Side-chain substitutions in a minibinder against an Aha1-like domain

The starting design was a 74-residue minibinder, modeled against the Activator of Hsp90 ATPase homologue 1/2-like C-terminal domain-containing protein from Bacteroidota. All structures and binding effects described here were computed, and none was measured.

Target sequence: MSRKLTAKTSIPVKASIDNVWKALTDPAIIKQYLFGTDTKAEWKKGGSITYTGEWEGKSYEDKGTVVEIIPGKLLHTTFYSPMSGLPDLPENYANVIYEITPEKEVTLLTISQDNLSDEESRQRAVSNWDRVLQSFRETVEKL

Starting binder: SRLTPEERERLEAELPEMELFLAAVRRAMDAYERGEEIDPDDRAASGFDGGPSMKFVVLRFFQHQELKELLRRN

This is the structural model for those sequences.
Amino acid sequence: MSRKLTAKTSIPVKASIDNVWKALTDPAIIKQYLFGTDTKAEWKKGGSITYTGEWEGKSYEDKGTVVEIIPGKLLHTTFYSPMSGLPDLPENYANVIYEITPEKEVTLLTISQDNLSDEESRQRAVSNWDRVLQSFRETVEKL
Amino acid sequence: SRLTPEERERLEAELPEMELFLAAVRRAMDAYERGEEIDPDDRAASGFDGGPSMKFVVLRFFQHQELKELLRRN
């Protein structure tokens, strides 16, 4: 069984907890910081999530589920992309966990993603999540 | 805003890496559309091997376009 690694990174956002939470779950806001990605989700335990979009005439669809959701505090999802080259089986999903922590003048958003196969993949995931979080912060701070 | 020489050098060094990333993504998507196995090196380079979804590919595409425009202006 392959070793599984976790990418974890955080960003402080000068916005209310409510606005950070809204941006994690509101498809119109998600579309802004994910550059046109359409999100459809049932935001309840056991609900489904799909992410769709188009790039250079090529459509994509990624999917997941809601494992646990505590508004303003925790969003625990699973994530799978057919582009991984792995079959659509539970062991090939990653846990993607969003945690909101209030701090003095900012709201801290922490993201983790597991099921990464090696250190190079983990470091790429950290780098990519940092870029997503920078886009997230820029979008949310203008709300 | 204006770039310092150090900032410009750093950004210019990033552009080839972004171009390689996008090329790997294009090859992976083409293979997927043809129903073929995605090359393991392309999957790793694109981050599809247990990494981020296609939304990160779109993000990196826009960042690549912004970097090219910034360098063109400065």

The binder's first helix lay across target W55, E56, K58 and M83, while its short second helix and neighboring loops reached target M83, S84 and Q113. Its third helix ran between target F35, W55 and Y60 on one side and a target helix bearing W129, R131 and V132 on the other. Each mutant was compared with the parent sequence, meaning the best design up to that point. Substituted positions always belong to the binder.

1. The first mutant changed P to G at position 52 and R to N at position 60. Binder P52 had grazed target Q113 and N128, and binder R60 had sat near the like-charged target R131. According to the prediction, the pair made the binder far better at holding the target, and this became the parent sequence. The asparagine hydrogen-bonded to target N128 and R131, while the glycine brushed target F79 and S81. Trading repulsion for hydrogen bonds plausibly helped, though neither substitution was tried alone.

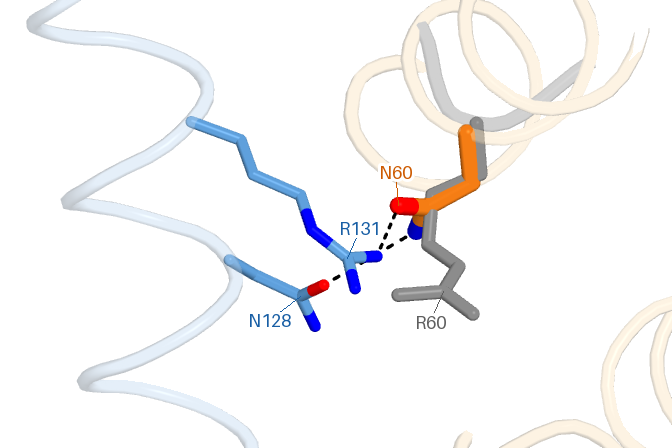
R to N at position 60 beside target N128 and R131, with the old side chain gray, the new one orange and target residues blue. Only one of the repeated predictions is pictured each time, with dashes for its possible hydrogen bonds; only those that persist from model to model count as bonds in the text.

2. Next came V to L at position 58, where valine had packed against target F35 and W55. The modeled substitution appeared to enhance binding and was carried forward. Leucine kept both partners and also reached target Y60, probably filling this aromatic hollow more completely.

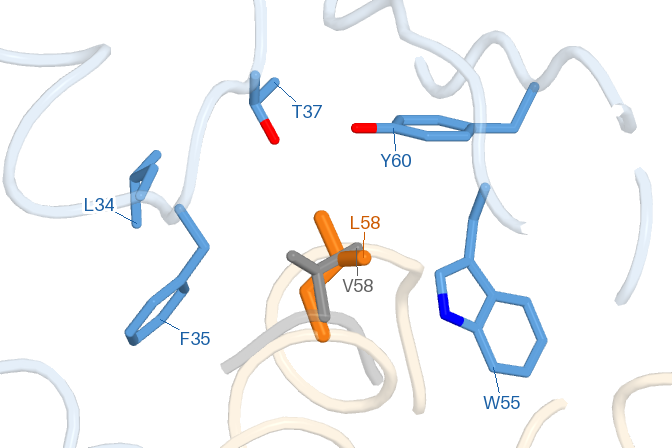
V to L at position 58, with target F35, W55 and Y60.

3. This mutant combined D to F at position 30 with Q to L at position 63. The aspartate had formed a salt bridge with target K58, and the glutamine a hydrogen bond with target R131. Computed against the parent sequence, binding was about flat, so the parent stayed. Each new side chain packed against the old partner, suggesting that nonpolar contact could roughly replace these polar bonds.

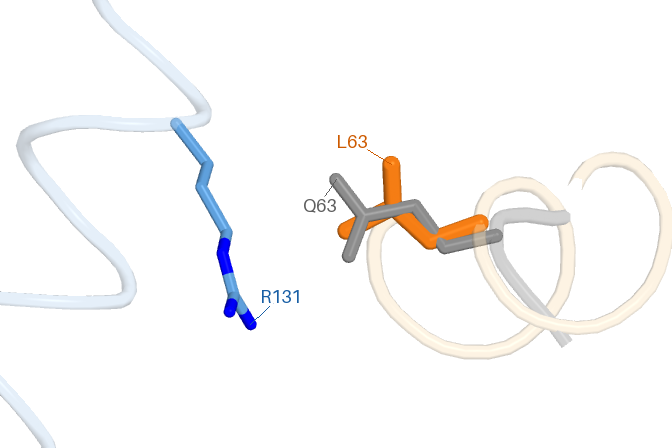
Q to L at position 63, with target R131.

4. M to R at position 54 replaced a residue that had packed against target W55, Y60 and D62. Applied to this binder, it was predicted to be highly detrimental to binding. Arginine kept the Y60 contact and a backbone hydrogen bond to D62, but left W55 and formed no salt bridge. Its charge probably suited this aromatic surface poorly.

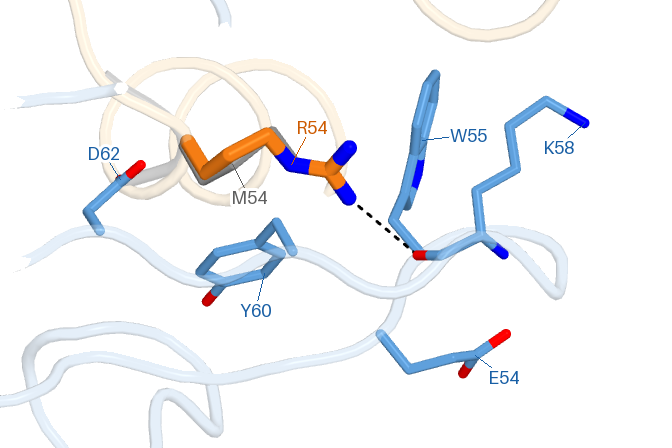
M to R at position 54, with target W55, Y60 and D62.

5. The substitutions here were R to F at position 26, I to F at 38 and F to Y at 61. Binder R26 had touched target W55 and salt-bridged target E56, binder I38 had touched target M83, and binder F61 had rested on target W55. In the model, the combination was likely a setback. The new phenylalanines packed more widely and the tyrosine hydrogen-bonded to E56, but the salt bridge vanished and binder M54 left target W55. Those losses may have outweighed the gains.

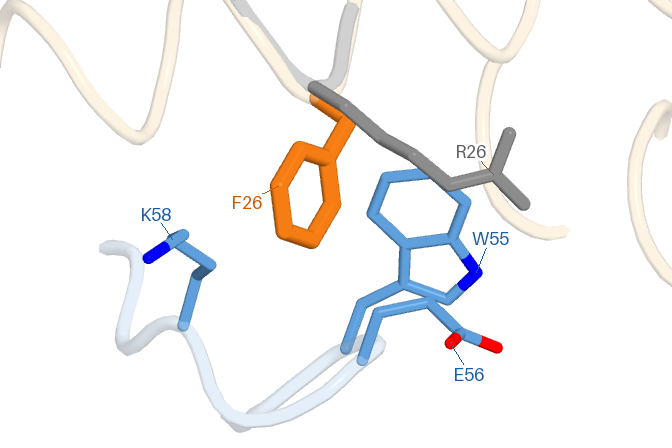
R to F at position 26, with target W55, E56 and K58.

6. F to Y at position 48 accompanied F to N at position 56. Binder F48 had contacted target M83, and binder F56 had lain against target N128, W129 and V132. Predicted affinity seemed to fall sharply. The tyrosine added target S81, but the asparagine retained only N128, and binder N60 lost its hydrogen bond to that residue. Uncovering the hydrophobic W129 and V132 was a plausible cause.

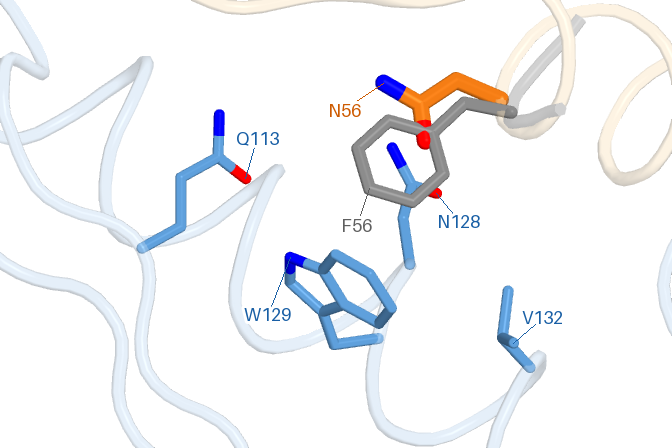
F to N at position 56, with target N128, W129 and V132.

7. D to Q at position 30 was paired with F to V at position 56, replacing the salt-bridge partner of target K58 and the ring against target W129 and V132. The prediction made this binder far worse at holding the target. Glutamine only skimmed K58, and valine reached only target N128. Since mutant 3 had tolerated losing that salt bridge, suspicion fell on valine, hydrophobic but short.

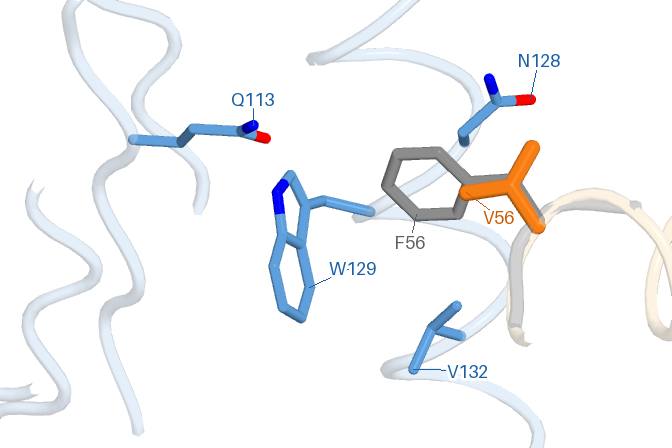
F to V at position 56, with target N128, W129 and V132.

8. This mutant carried M to L at position 29, R to Q at 43 and L to V at 58. The methionine had touched target W55, K58 and M83, the arginine target S84 and G85, and the leucine target F35, W55 and Y60. As modeled, the set appeared to impair binding severely. Binder L29 kept the same partners, binder Q43 hydrogen-bonded to the backbone of target M83 and S84, and valine lost Y60. Undoing mutant 2 probably contributed, but the contacts did not explain the full drop.

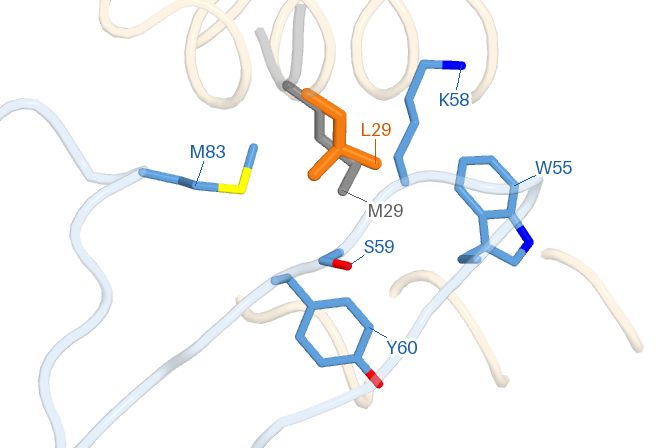
M to L at position 29, with target W55, K58 and M83.

9. Here the substitutions were F to L at position 56, F to H at 61 and Q to R at 63. The old residues had met, respectively, the target's N128–W129–V132 patch, W55 and R131. The computed outcome against the parent sequence was strongly negative for binding. Leucine touched only N128, histidine hydrogen-bonded to W55, and arginine placed a positive charge near R131. Both lost packing and repulsion may have mattered.

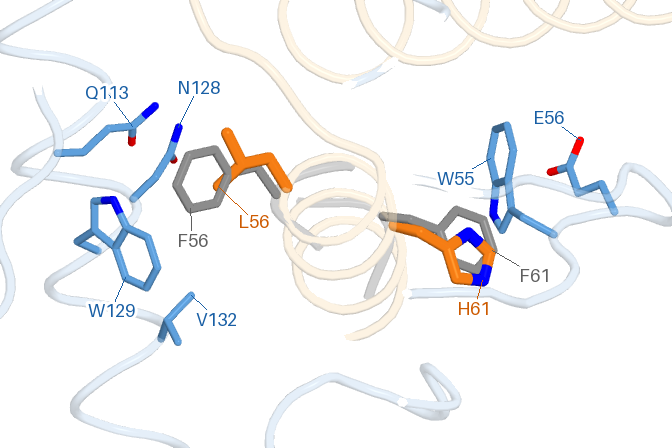
F to L at position 56 and F to H at 61, with target W55, N128, W129 and V132.

10. M to N at position 29, G to T at 51 and L to K at 59 came together. The methionine had spanned target W55, K58 and M83, the glycine's backbone had bonded to target Q113, and the leucine had touched target F35, N128 and R131. The set was predicted to be very detrimental to binding. Threonine kept the backbone bond and added target L116, but asparagine retained only M83, and lysine lay against F35 and the positive R131. Either of the latter substitutions could have been costly.

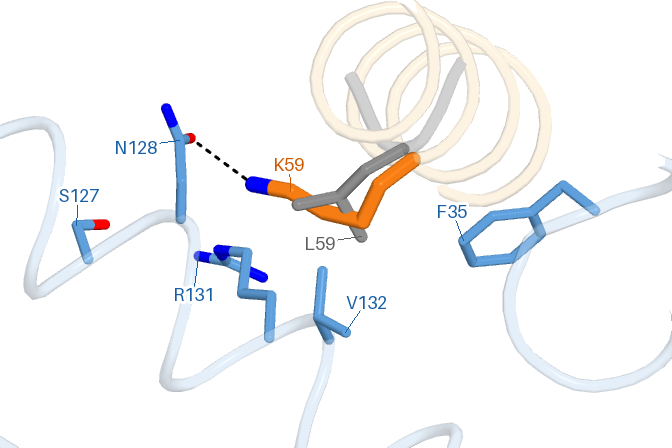
L to K at position 59, with target F35, N128 and R131.

11. The next mutant changed M to K at position 29 and L to K at 58. Both old residues had packed against target W55, the leucine also against target F35 and Y60. By the computation, this was likely a step backward. Binder K29 left W55 and hydrogen-bonded to the target S59 backbone. Binder K58 kept its aromatic neighbors and bonded to target Y60 and the backbone of target F35 and E54. These bonds may not have repaid the cost of shielding charges from water.

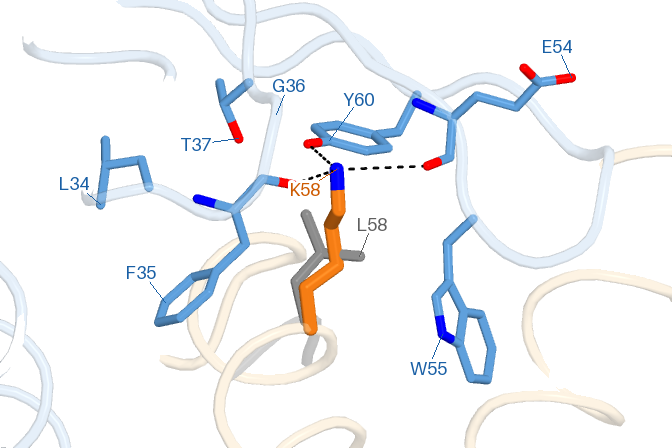
L to K at position 58, with target F35, E54, W55 and Y60.

12. I to R at position 38 joined L to M at position 58. Isoleucine had touched target M83, and leucine target F35, W55 and Y60. The pair seemed to diminish predicted affinity. Arginine added a hydrogen bond to the M83 backbone, but the new methionine missed Y60, and binder M54 left target W55. Leucine's branched shape perhaps fitted the hollow better.

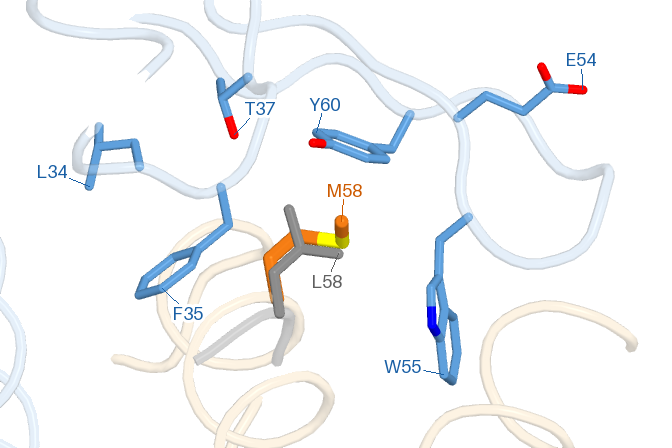
L to M at position 58, with target F35, W55 and Y60.

13. This mutant combined R to D at position 26, M to H at 54 and L to T at 59. Arginine had paired with target E56, methionine had packed on target W55, Y60 and D62, and leucine on target F35, N128 and R131. According to the prediction, the binder held the target far less well. Aspartate salt-bridged target K58 but faced the like-charged E56, histidine bonded to D62 but left W55, and threonine traded N128 for target V132. Repulsion and poorer coverage of W55 were plausible causes.

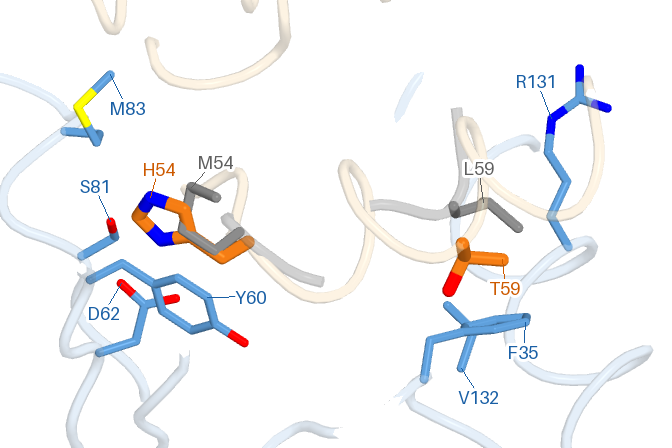
M to H at position 54 and L to T at 59, with target F35, Y60, D62, M83 and R131.

14. F to L at position 56 was then made alone, replacing the ring against target N128, W129 and V132. In the model it appeared to impair binding greatly. Leucine reached only N128, and binder N60 lost its hydrogen bond there. Hydrophobicity alone apparently did not suffice, and this substitution could by itself have accounted for mutant 9.

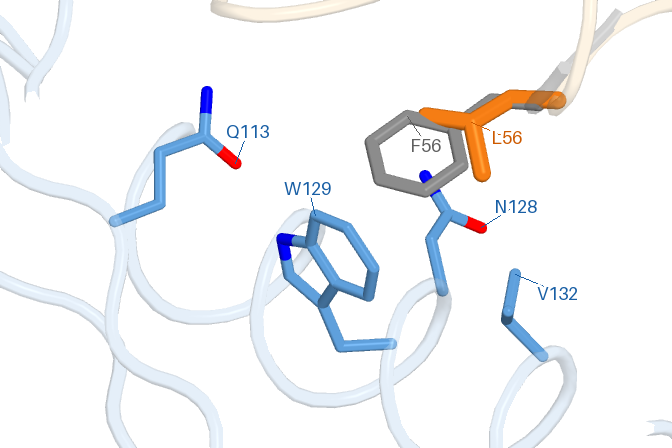
F to L at position 56, with target N128, W129 and V132.

15. The substitutions were E to N at position 33, L to A at 59 and Q to H at 63. Glutamate had scarcely reached target K58, leucine had touched target F35, N128 and R131, and glutamine had hydrogen-bonded to target R131. The computed outcome was positive for binding, and this became the parent sequence. Asparagine bonded to the target S59 backbone, alanine still touched F35 and R131, and histidine packed against R131. Binder F56 now also reached target A125. The new bond or a closer fit may have helped, but no substitution was isolated.

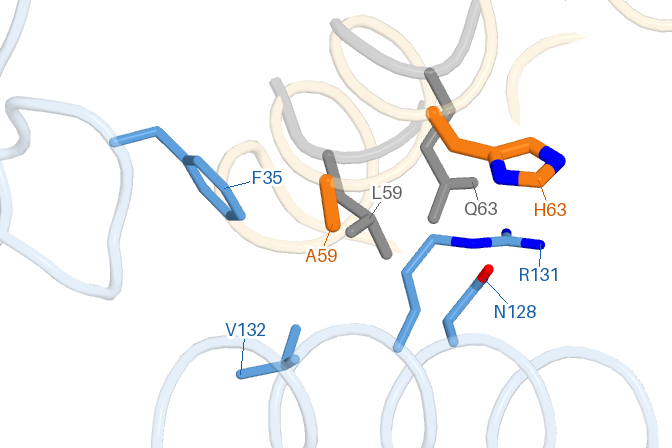
L to A at position 59 and Q to H at 63, with target F35, N128 and R131.

16. R to E at position 43 replaced a side chain lying against target S84 and G85. Applied to the new parent sequence, it was predicted to be detrimental to binding. Glutamate made no lasting contact with the target, perhaps because it lacked arginine's reach.

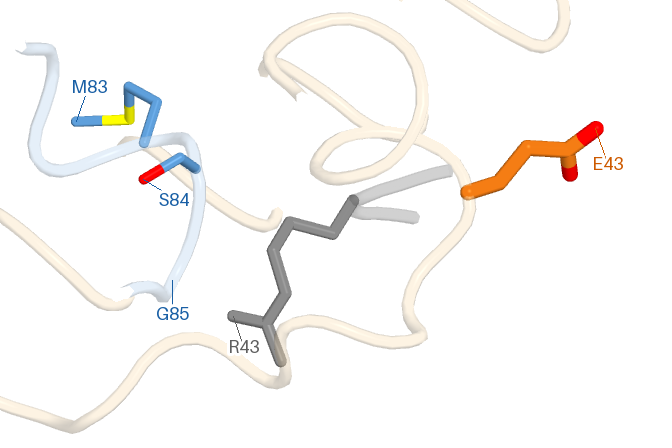
R to E at position 43, with target M83, S84 and G85.

17. This mutant changed F to V at position 48, F to H at 56 and F to Y at 61. These rings had touched, respectively, target M83, the target patch of A125, N128, W129 and V132, and target W55. As computed, it was likely a major setback. Valine and tyrosine kept their partners, but histidine lost A125 and V132, and binder M54 left target W55 and M83. A smaller, more polar ring probably covered the patch poorly.

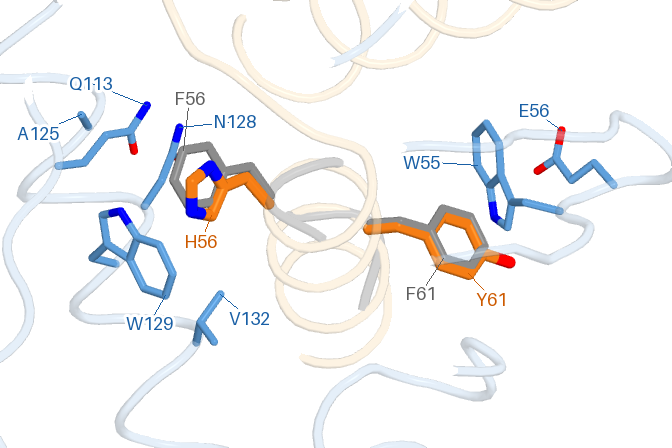
F to H at position 56 and F to Y at 61, with target W55, A125, N128, W129 and V132.

18. V to E at position 25 accompanied F to Y at position 56. Valine had lightly touched target W55, and phenylalanine had covered target A125, N128, W129 and V132. Modeled affinity seemed to drop steeply. Glutamate found no stable partner. Tyrosine hydrogen-bonded to target Q113 and W129 but lost A125 and V132, and binder G51 lost its backbone bond to Q113. The hydroxyl may have displaced the ring, though the glutamate could also have hurt.

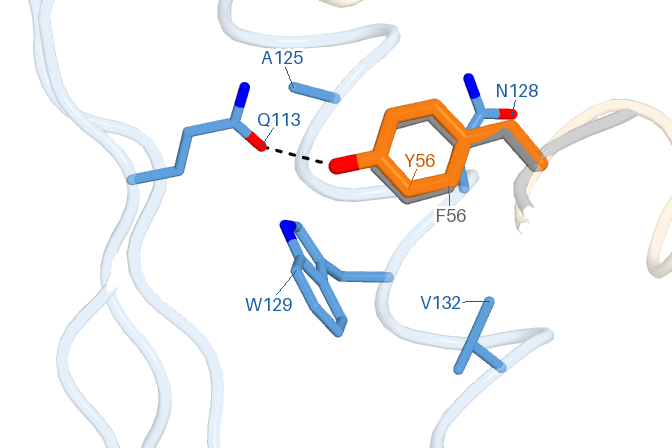
F to Y at position 56, with target Q113, A125, W129 and V132.

19. I to V at position 38 was combined with F to N at position 48, where both old residues had packed against target M83. The prediction made this binder far worse at holding the target. Valine lost contact, asparagine touched target M83 and S84 and bonded to the M83 backbone, and binder Y32 left M83. Thinning the hydrophobic cover around that methionine was a likely reason.

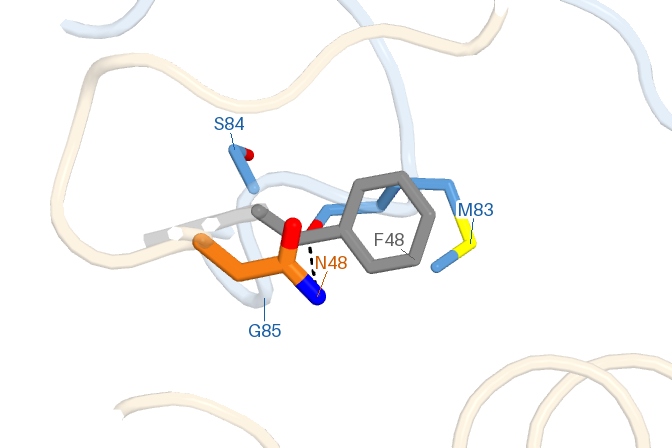
F to N at position 48, with target M83, S84 and G85.

The best design overall was mutant 15, which had a confidently modeled interface and was predicted to bind far better than the start. It carried E to N at position 33, P to G at 52, V to L at 58, L to A at 59, R to N at 60 and Q to H at 63.

Final binder: SRLTPEERERLEAELPEMELFLAAVRRAMDAYNRGEEIDPDDRAASGFDGGGSMKFVLANFFHHQELKELLRRN

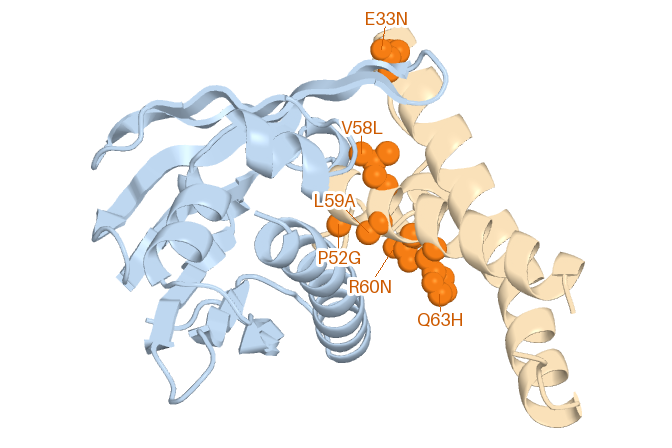
The whole final complex, with the target pale blue, the binder pale orange and the side chains that differ from the start as orange spheres.

The predictions favored a hydrophobic core of contacts from the binder's third helix: phenylalanine at position 56 against target W129 and V132, methionine at 54 against target W55 and Y60, and leucine at 58 beside target F35 and W55. Every mutant replacing binder F56 or M54 fared far worse. With less certainty, since these positions changed only in combinations, they favored keeping binder M29, I38 and F48 around target M83.

At the edges, they favored arginine at 43 beside target S84 and G85. The best design also had arginine at 26 paired with target E56, hydrogen-bonding asparagines at 33 and 60, and alanine at 59. The predictions argued against positive charges facing target R131, charges among the target's aromatic residues, and giving up close hydrophobic packing for extra hydrogen bonds.